# A nanobody against a Bacillaceae iron-sulfur cluster biosynthesis family protein

Target sequence: MNIQITKSAFSELSNRSNTFLDNYLSLKYDIDGCGCVVSGVIHLVEVELTEIEESLVLAKSNLPNVKVVYERQYEWVYDDDMLIDYESKVNSFILKSSNQIFNPRMKFIQEG

Starting nanobody, numbered sequentially like the target: EVQLVESGGGLVQAGGSLRLSCVASGIIDDEDILAWYRQPPGNERDWVATITPKNINYADSVKGRFTVSRDNAKNTLYLQMNSLEPEDTATYYCWDFDPDIWGQGTLVTVSS

Predicted structure:
């Protein structure tokens, strides 16, 4: 997976978190209580990791110190080239590719 | 084509101060994302501070000692470094998010 983060998304991440460049950003595929694996919701989660476990895959990013991981078991969810954007009018992150919108209102969660 | 040129590095005793300058060949303004990074001898490049349209963030190791400022009239990003410690010894780089360019760096050596 190659991942791009837009200027607006980078600015908003920096506004919400003063630590995300020291930590990892995780794309987490959350299957709701209905149990339908193809209808999960993706969250962006800041996580503190000392090493990348086998269950996680490091995405390729060209931004310095931006580290993005995703769950190996859910690799089929994503496209090869992904984009994280931010829309200030609705105060939400957007996860998309050239082919589809994965989440037009993606939450950013900081795990304490 | 935009270029970044850092200056102001040198040898300073612990407890001392330096101000680094990063002069851009193009126009910089309040909508730019600019940052300082540093590479200690024999180590990887570390994040120091970022200025965005929304805020300024600092790495915990420099918070309270370093201050970033921007002079748009001079197309210059500054890093004011106070209470310098030997651990601050590094080559300091200026970075511009878009078009994703680096300066050549300026060496700061802090002696005990």
């Amino acid at each position: 997976m190659n991942i791009q983060i837009t200027k607006s998304a980078f600015s908003e991440l920096s506004n919400r978190s003063n630590t995300f460049l020291d930590n990892y950003l995780s794309l987490k595929y959350d299957i709701d209580g209905c149990g339908c694996v193809v209808s999960g919701v993706i969250h962006l989660v800041e996580v503190e990791l000392t090493e990348i476990e086998e269950s996680l895959v490091l995405a390729k990013s060209n931004l310095p110190n931006v580290k993005v991981v995703y769950e190996r078991q859910y690799e089929w969810v994503y496209d090869d080239d992904m984009l994280i954007d931010y829309e200030s009018k609705v105060n939400s992150f957007i996860l998309k590719s050239s082919n589809q919108i994965f989440n037009p209102r993606m939450k950013f969660i900081q795990e304490g | 084509e935009v270029q970044l040129v850092e200056s102001g590095g040198g040898l300073v005793q612990a407890g001392g101060s330096l101000r680094l300058s990063c002069v851009a060949s193009g126009i910089i303004d309040d909508e730019d994302i600019l940052a300082w990074y540093r590479q200690p001898p024999g180590n990887e490049r570390d994040w120091v501070a970022t200025i965005t349209p929304k805020n300024i963030n600092y790495a915990d190791s420099v918070k309270g000692r370093f201050t970033v400022s921007r002079d748009n009239a001079k197309n210059t990003l500054y890093l004011q470094m106070n209470s310098l410690e030997p651990e601050d010894t590094a080559t300091y780089y200026c970075w511009d998010f878009d078009p994703d360019i680096w300066g050549q760096g300026t060496l700061v050596t802090v002696s005990s």

Every structure and binding outcome here comes from prediction, with nothing measured.

## The CDR loops and the target's helical face

Q: Binder I33 packs against target K7 and F10, while binder N57 hydrogen-bonds to the backbone of target S14 and S17. Is I33L/N57F tolerated without loss of predicted affinity?

A: No, predicted affinity falls. F57 trades those bonds for packing on target S14, N18, F20 and L21. Binder E31 and Y37 also lose hydrogen bonds, which may outweigh the added packing.

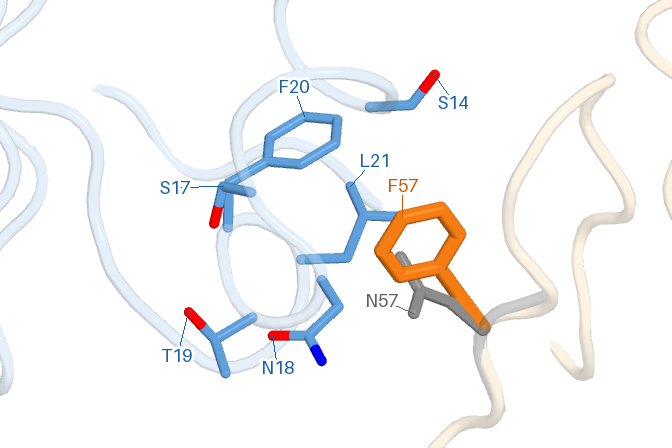
N57F near target S14, N18, F20 and L21, with the old binder laid onto the new pose (old side chain gray, new orange, target blue). Here and below, any dashes link polar atoms that lie close in one sampled model; the text counts only contacts that most of the models share.

Q: Binder T52 touches target S11, and binder F97 lies against target T6, K7, F10 and L63. Does T52R/F97Q damage modelled binding?

A: It does, severely, leaving no reliable pose. Arginine may crowd the helix, and glutamine may suit the hydrophobic patch poorly.

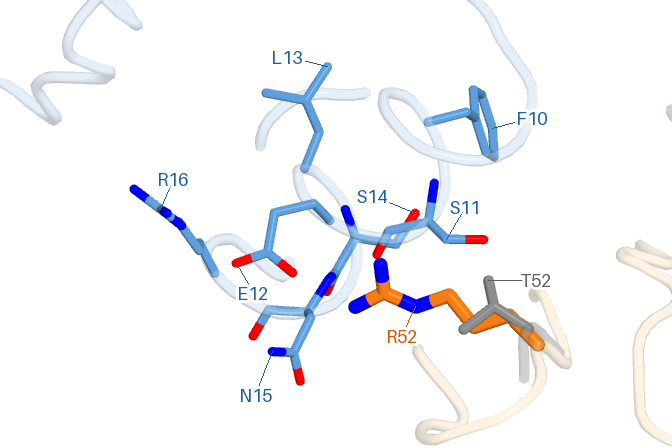
T52R near target S11 and S14, with the variant laid onto the earlier pose.

Q: Binder Y58 grazes target N18, and binder F97 covers the patch around target F10. What is the net effect of Y58R/F97L?

A: A predicted loss. R58 stays peripheral, while L97 no longer reaches target T6 or L63, suggesting that leucine underfills the site.

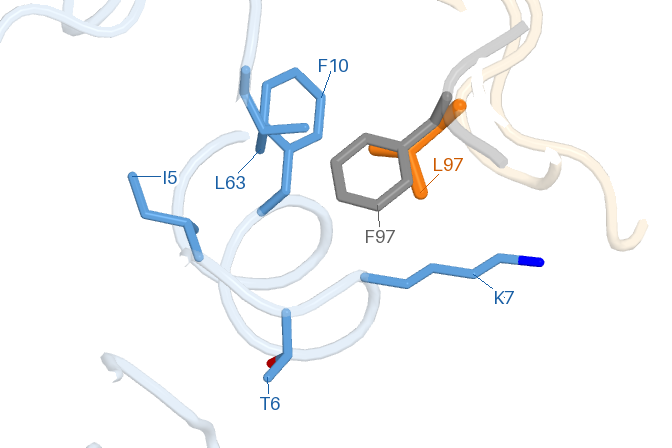
F97L among target T6, K7, F10 and L63.

Q: Binder N57 bonds to the target backbone, and binder F97 sits against target F10 and L63. Is N57W/F97M tolerated?

A: No, predicted affinity drops sharply and the pose becomes uncertain. Tryptophan's bulk or the missing ring at 97 could be responsible.

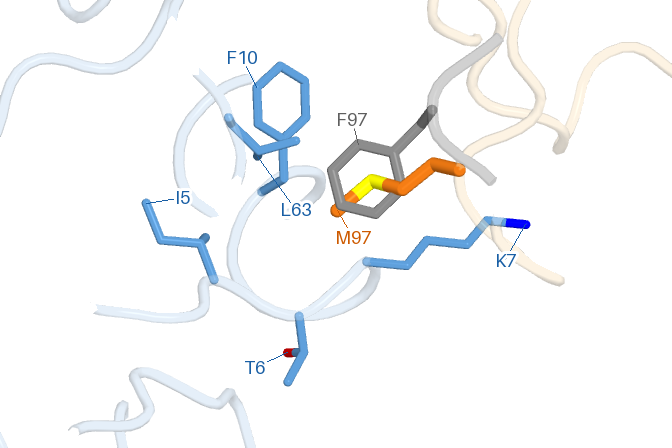
F97M near target K7, F10 and L63.

Q: Binder N55 and N57 both hydrogen-bond to the backbone of target S14. Does N55Y/N57Y harm binding?

A: It doesn't; modelled binding is about stable, although the pose shifts. Y57 keeps the backbone bonds and reaches target F20 and L21, while Y55 rests on target S17 and N18. Lost contacts around target K7 and P64 may cancel these gains.

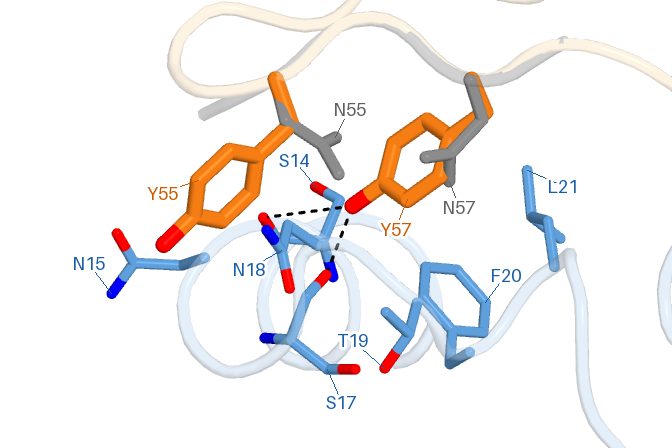
N55Y/N57Y near target S14, S17, N18 and F20, with the old binder laid onto the new pose.

Q: Binder K54 forms a salt bridge with target E12, and binder N55 bonds to target S14. What does K54H/N55Y do overall?

A: It causes a large predicted loss, with no dependable pose. N55Y was tolerated alongside N57Y, so suspicion falls on histidine or on this particular pairing.

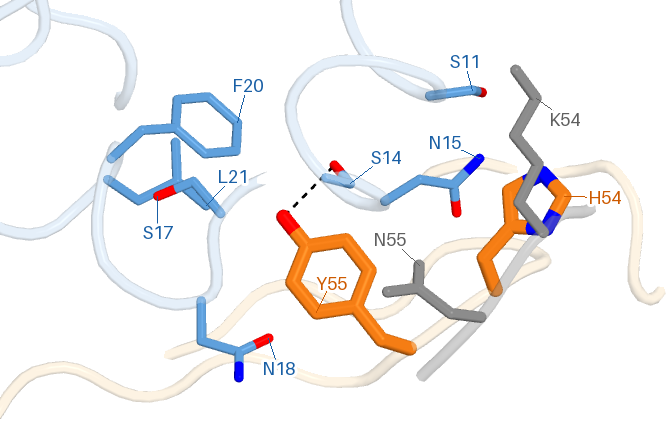
K54H/N55Y near target S11, S14, N15 and N18.

Q: Binder I33 contacts target K7 and F10, and binder T52 contacts target S11. Does affinity survive I33L/T52V?

A: It is predicted to fall. L33 adds target S11 and V52 moves to target S14, but binder K54 loses target E12 and N15. The substitutions may displace CDR2 from the helix.

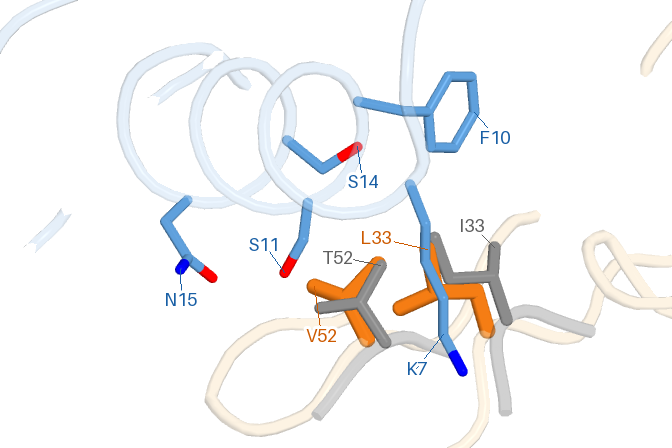
I33L/T52V near target K7, F10, S11 and S14.

Q: Binder K54 pairs with target E12, and binder N57 bonds to the backbone of target S14 and S17. Is K54R/N57L damaging?

A: No, computed binding holds about steady. Arginine preserves the salt bridge, and L57 packs on target S14, N18 and F20, apparently compensating for the lost bonds. The starting design remains the best design so far.

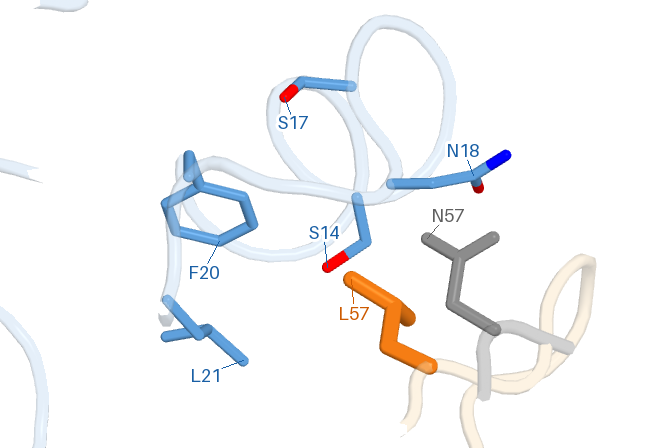
N57L near target S14, N18 and F20.

Q: Binder Y58 scarcely meets target N18, whereas binder F97 packs against target F10 and its neighbours. What is the net effect of Y58H/F97N?

A: A large predicted loss, without a trustworthy pose. Since Y58 contributes little contact, the small polar residue at 97 is the likelier cause.

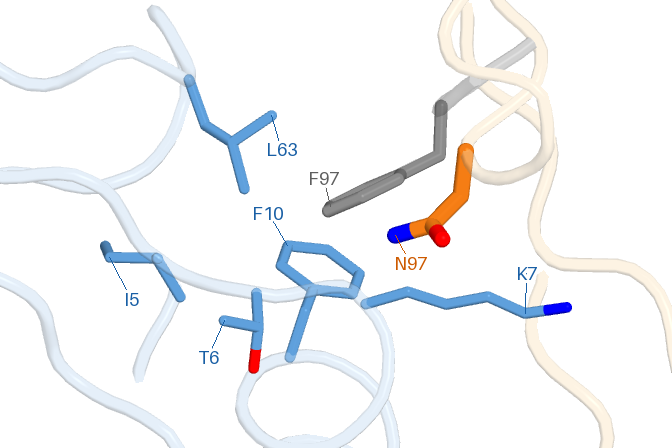
F97N near target K7, F10 and L63.

Q: Binder D32 and P53 only brush target K7 and S11, respectively. Is D32E/P53N tolerated?

A: No, modelled affinity declines. N53 gains a hydrogen bond to target S11, but binder Y37 loses target P64 and binder W95 loses target L63. Removing proline might change the loop's shape and tilt the binder.

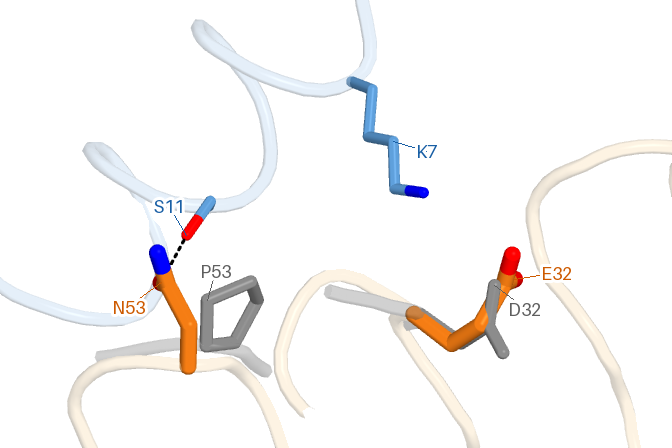
D32E/P53N beside target K7 and S11.

## CDR2 and CDR3 around target F10, N15 and L63

Q: Binder T50 hardly reaches target F10 and L21, and binder N57 bonds to the target backbone. Does T50M/N57L damage binding?

A: It doesn't; predicted binding improves greatly, making this the best design so far. M50 packs on target F10 and L21, and L57 on target S14 and N18. Binder D46, W47 and T52 gain hydrogen bonds to target N65, D22 and S14, respectively. N57L was neutral alongside K54R, so methionine filling a hydrophobic gap is a plausible explanation, though T50M is never tested alone.

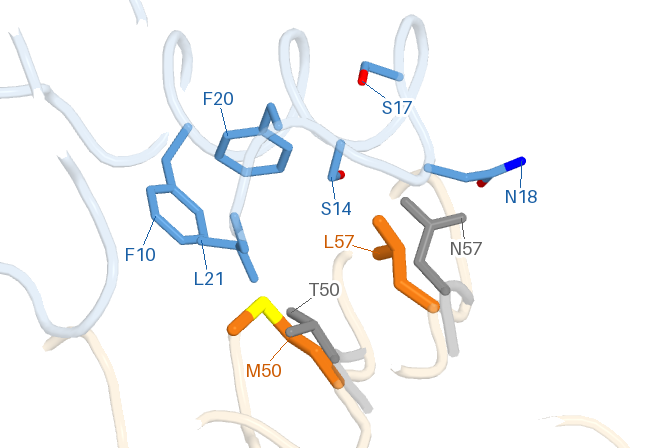
T50M/N57L near target F10, S14, N18 and L21.

Q: Binder K54 still pairs with target E12, and binder D100 barely meets target N62. What is the net effect of adding K54L/D100I?

A: A predicted gain, and both substitutions join the best design so far. L54 packs on target S11 and N15, and I100 on target N62 and L63. Together, these nonpolar contacts seem to outweigh an exposed salt bridge.

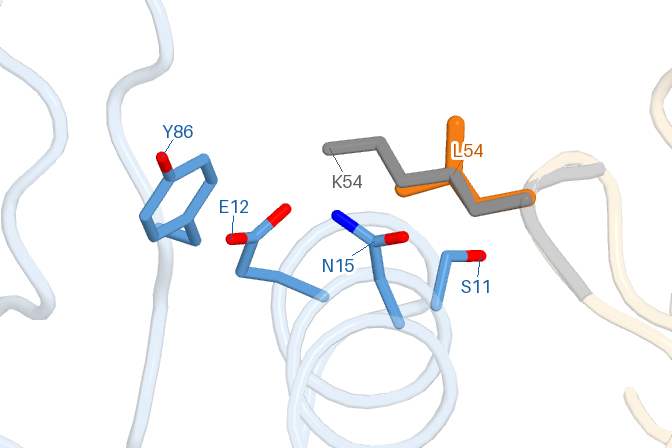
K54L near target S11, E12 and N15.

Q: Binder D32 now forms a salt bridge with target K7, and binder T52 hydrogen-bonds to target S14. Is D32W/T52S tolerated?

A: No, predicted affinity falls steeply. Neither new residue holds a consistent target contact. Replacing a charge partner with a bulky ring is probably the more disruptive change.

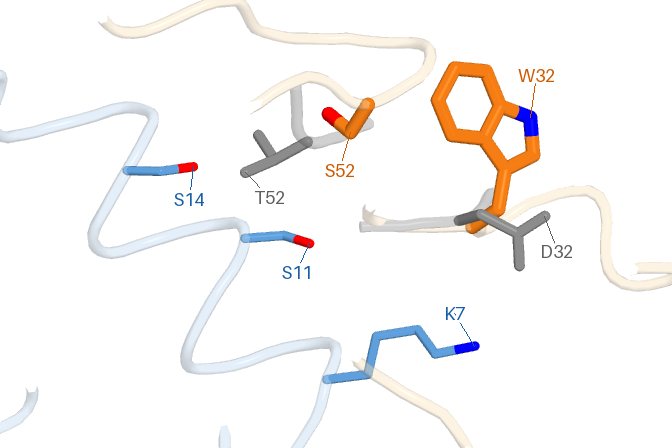
D32W/T52S near target K7, S11 and S14.

Q: Binder I33 and F97 both pack against target K7 and F10. Does I33V/F97L weaken binding?

A: It does, in the prediction. V33 loses target K7, L97 loses target T6, and binder I100 leaves target N62. Smaller side chains probably cover this surface less completely.

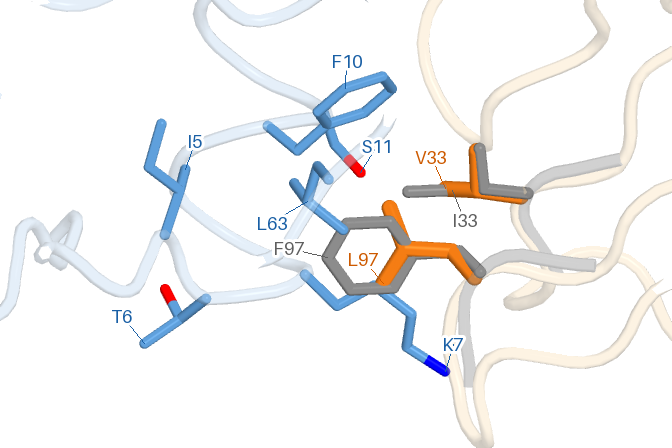
I33V/F97L near target T6, K7, F10 and L63.

Q: Binder T52 bonds to target S14, and binder L57 packs on target S14 and N18. What is the net result of T52Q/L57Q?

A: A large predicted loss. Q57 restores backbone bonds to target S14 and S17, but Q52 only skims the helix, and binder D32 loses its salt bridge. Glutamine may be too long for position 52.

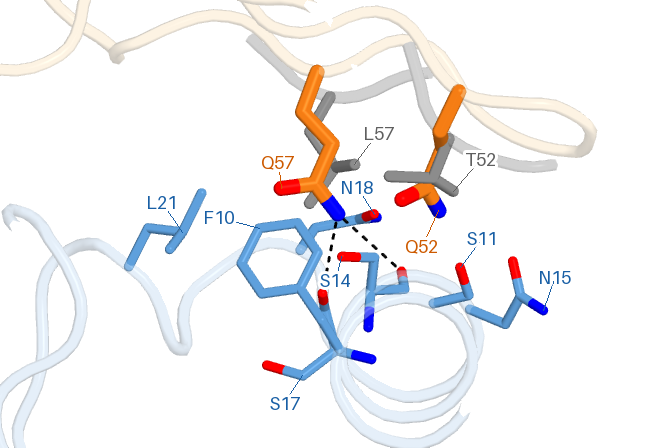
T52Q/L57Q near target S11, S14, S17 and N18.

Q: Binder M50 touches target F10 and L21, and binder T52 bonds to target S14. Is M50V/T52S tolerated?

A: Yes, with predicted affinity about unchanged, though it is not carried forward. V50 retains target F10 and S52 keeps the hydrogen bond. Reaching target L21 from position 50 thus seems dispensable, and D32W looks the likelier culprit in D32W/T52S.

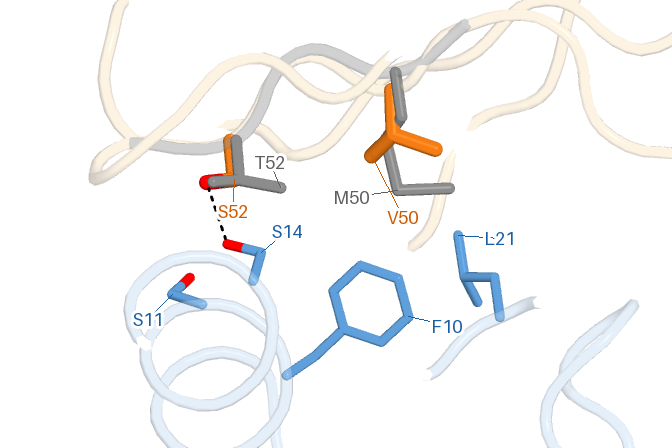
M50V/T52S near target F10, S14 and L21.

Q: Binder L54 rests on target S11 and N15, and binder F97 on target T6, K7, F10 and L63. Does L54K/F97M damage binding?

A: It does; modelled binding suffers badly. K54 barely reaches target N15 and does not recover its salt bridge, while M97 loses target T6. These modest contact changes do not fully explain so large a drop.

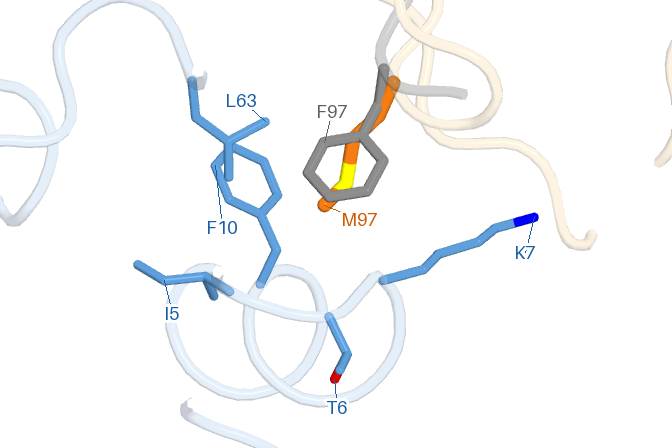
F97M among target T6, K7, F10 and L63.

Q: Binder D32 pairs with target K7, and binder M50 lies against target F10 and L21. What is the net effect of D32K/M50E?

A: A large predicted loss, with no credible pose. Lysine would face a like charge, and glutamate would meet a hydrophobic patch; either could be enough.

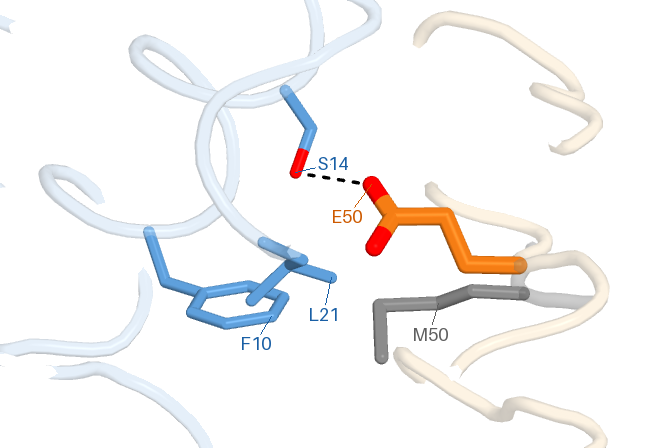
M50E near target F10, S14 and L21.

## The whole interface

The best design overall is T50M/K54L/N57L/D100I, predicted to bind far better than the start, with a confidently modelled interface.

Final sequence: EVQLVESGGGLVQAGGSLRLSCVASGIIDDEDILAWYRQPPGNERDWVAMITPLNILYADSVKGRFTVSRDNAKNTLYLQMNSLEPEDTATYYCWDFDPIIWGQGTLVTVSS

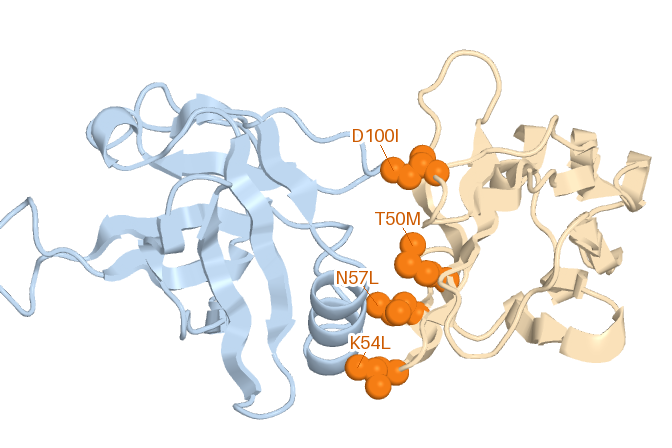
The final complex, with the target pale blue, the binder pale orange and the substituted side chains as orange spheres.

The predictions favor hydrophobic cover of target F10 by binder I33, F97 and a nonpolar residue at 50, either methionine or valine. Around it, they favor leucines at binder 54 and 57 along target S11 to N18, and isoleucine at 100 against target N62 and L63. Binder Y37, W95 and W102 hold target P64, while binder W47 covers target L21.

The favored polar contacts are binder D32 with target K7, and a small hydroxyl side chain at binder 52 with target S14. The salt bridge to target E12 appears expendable.

The predictions argue against replacing binder F97 or I33, long side chains at 52, a negative charge at 50, and a positive or bulky residue at 32. Because substitutions always came in pairs, each of these preferences remains an inference.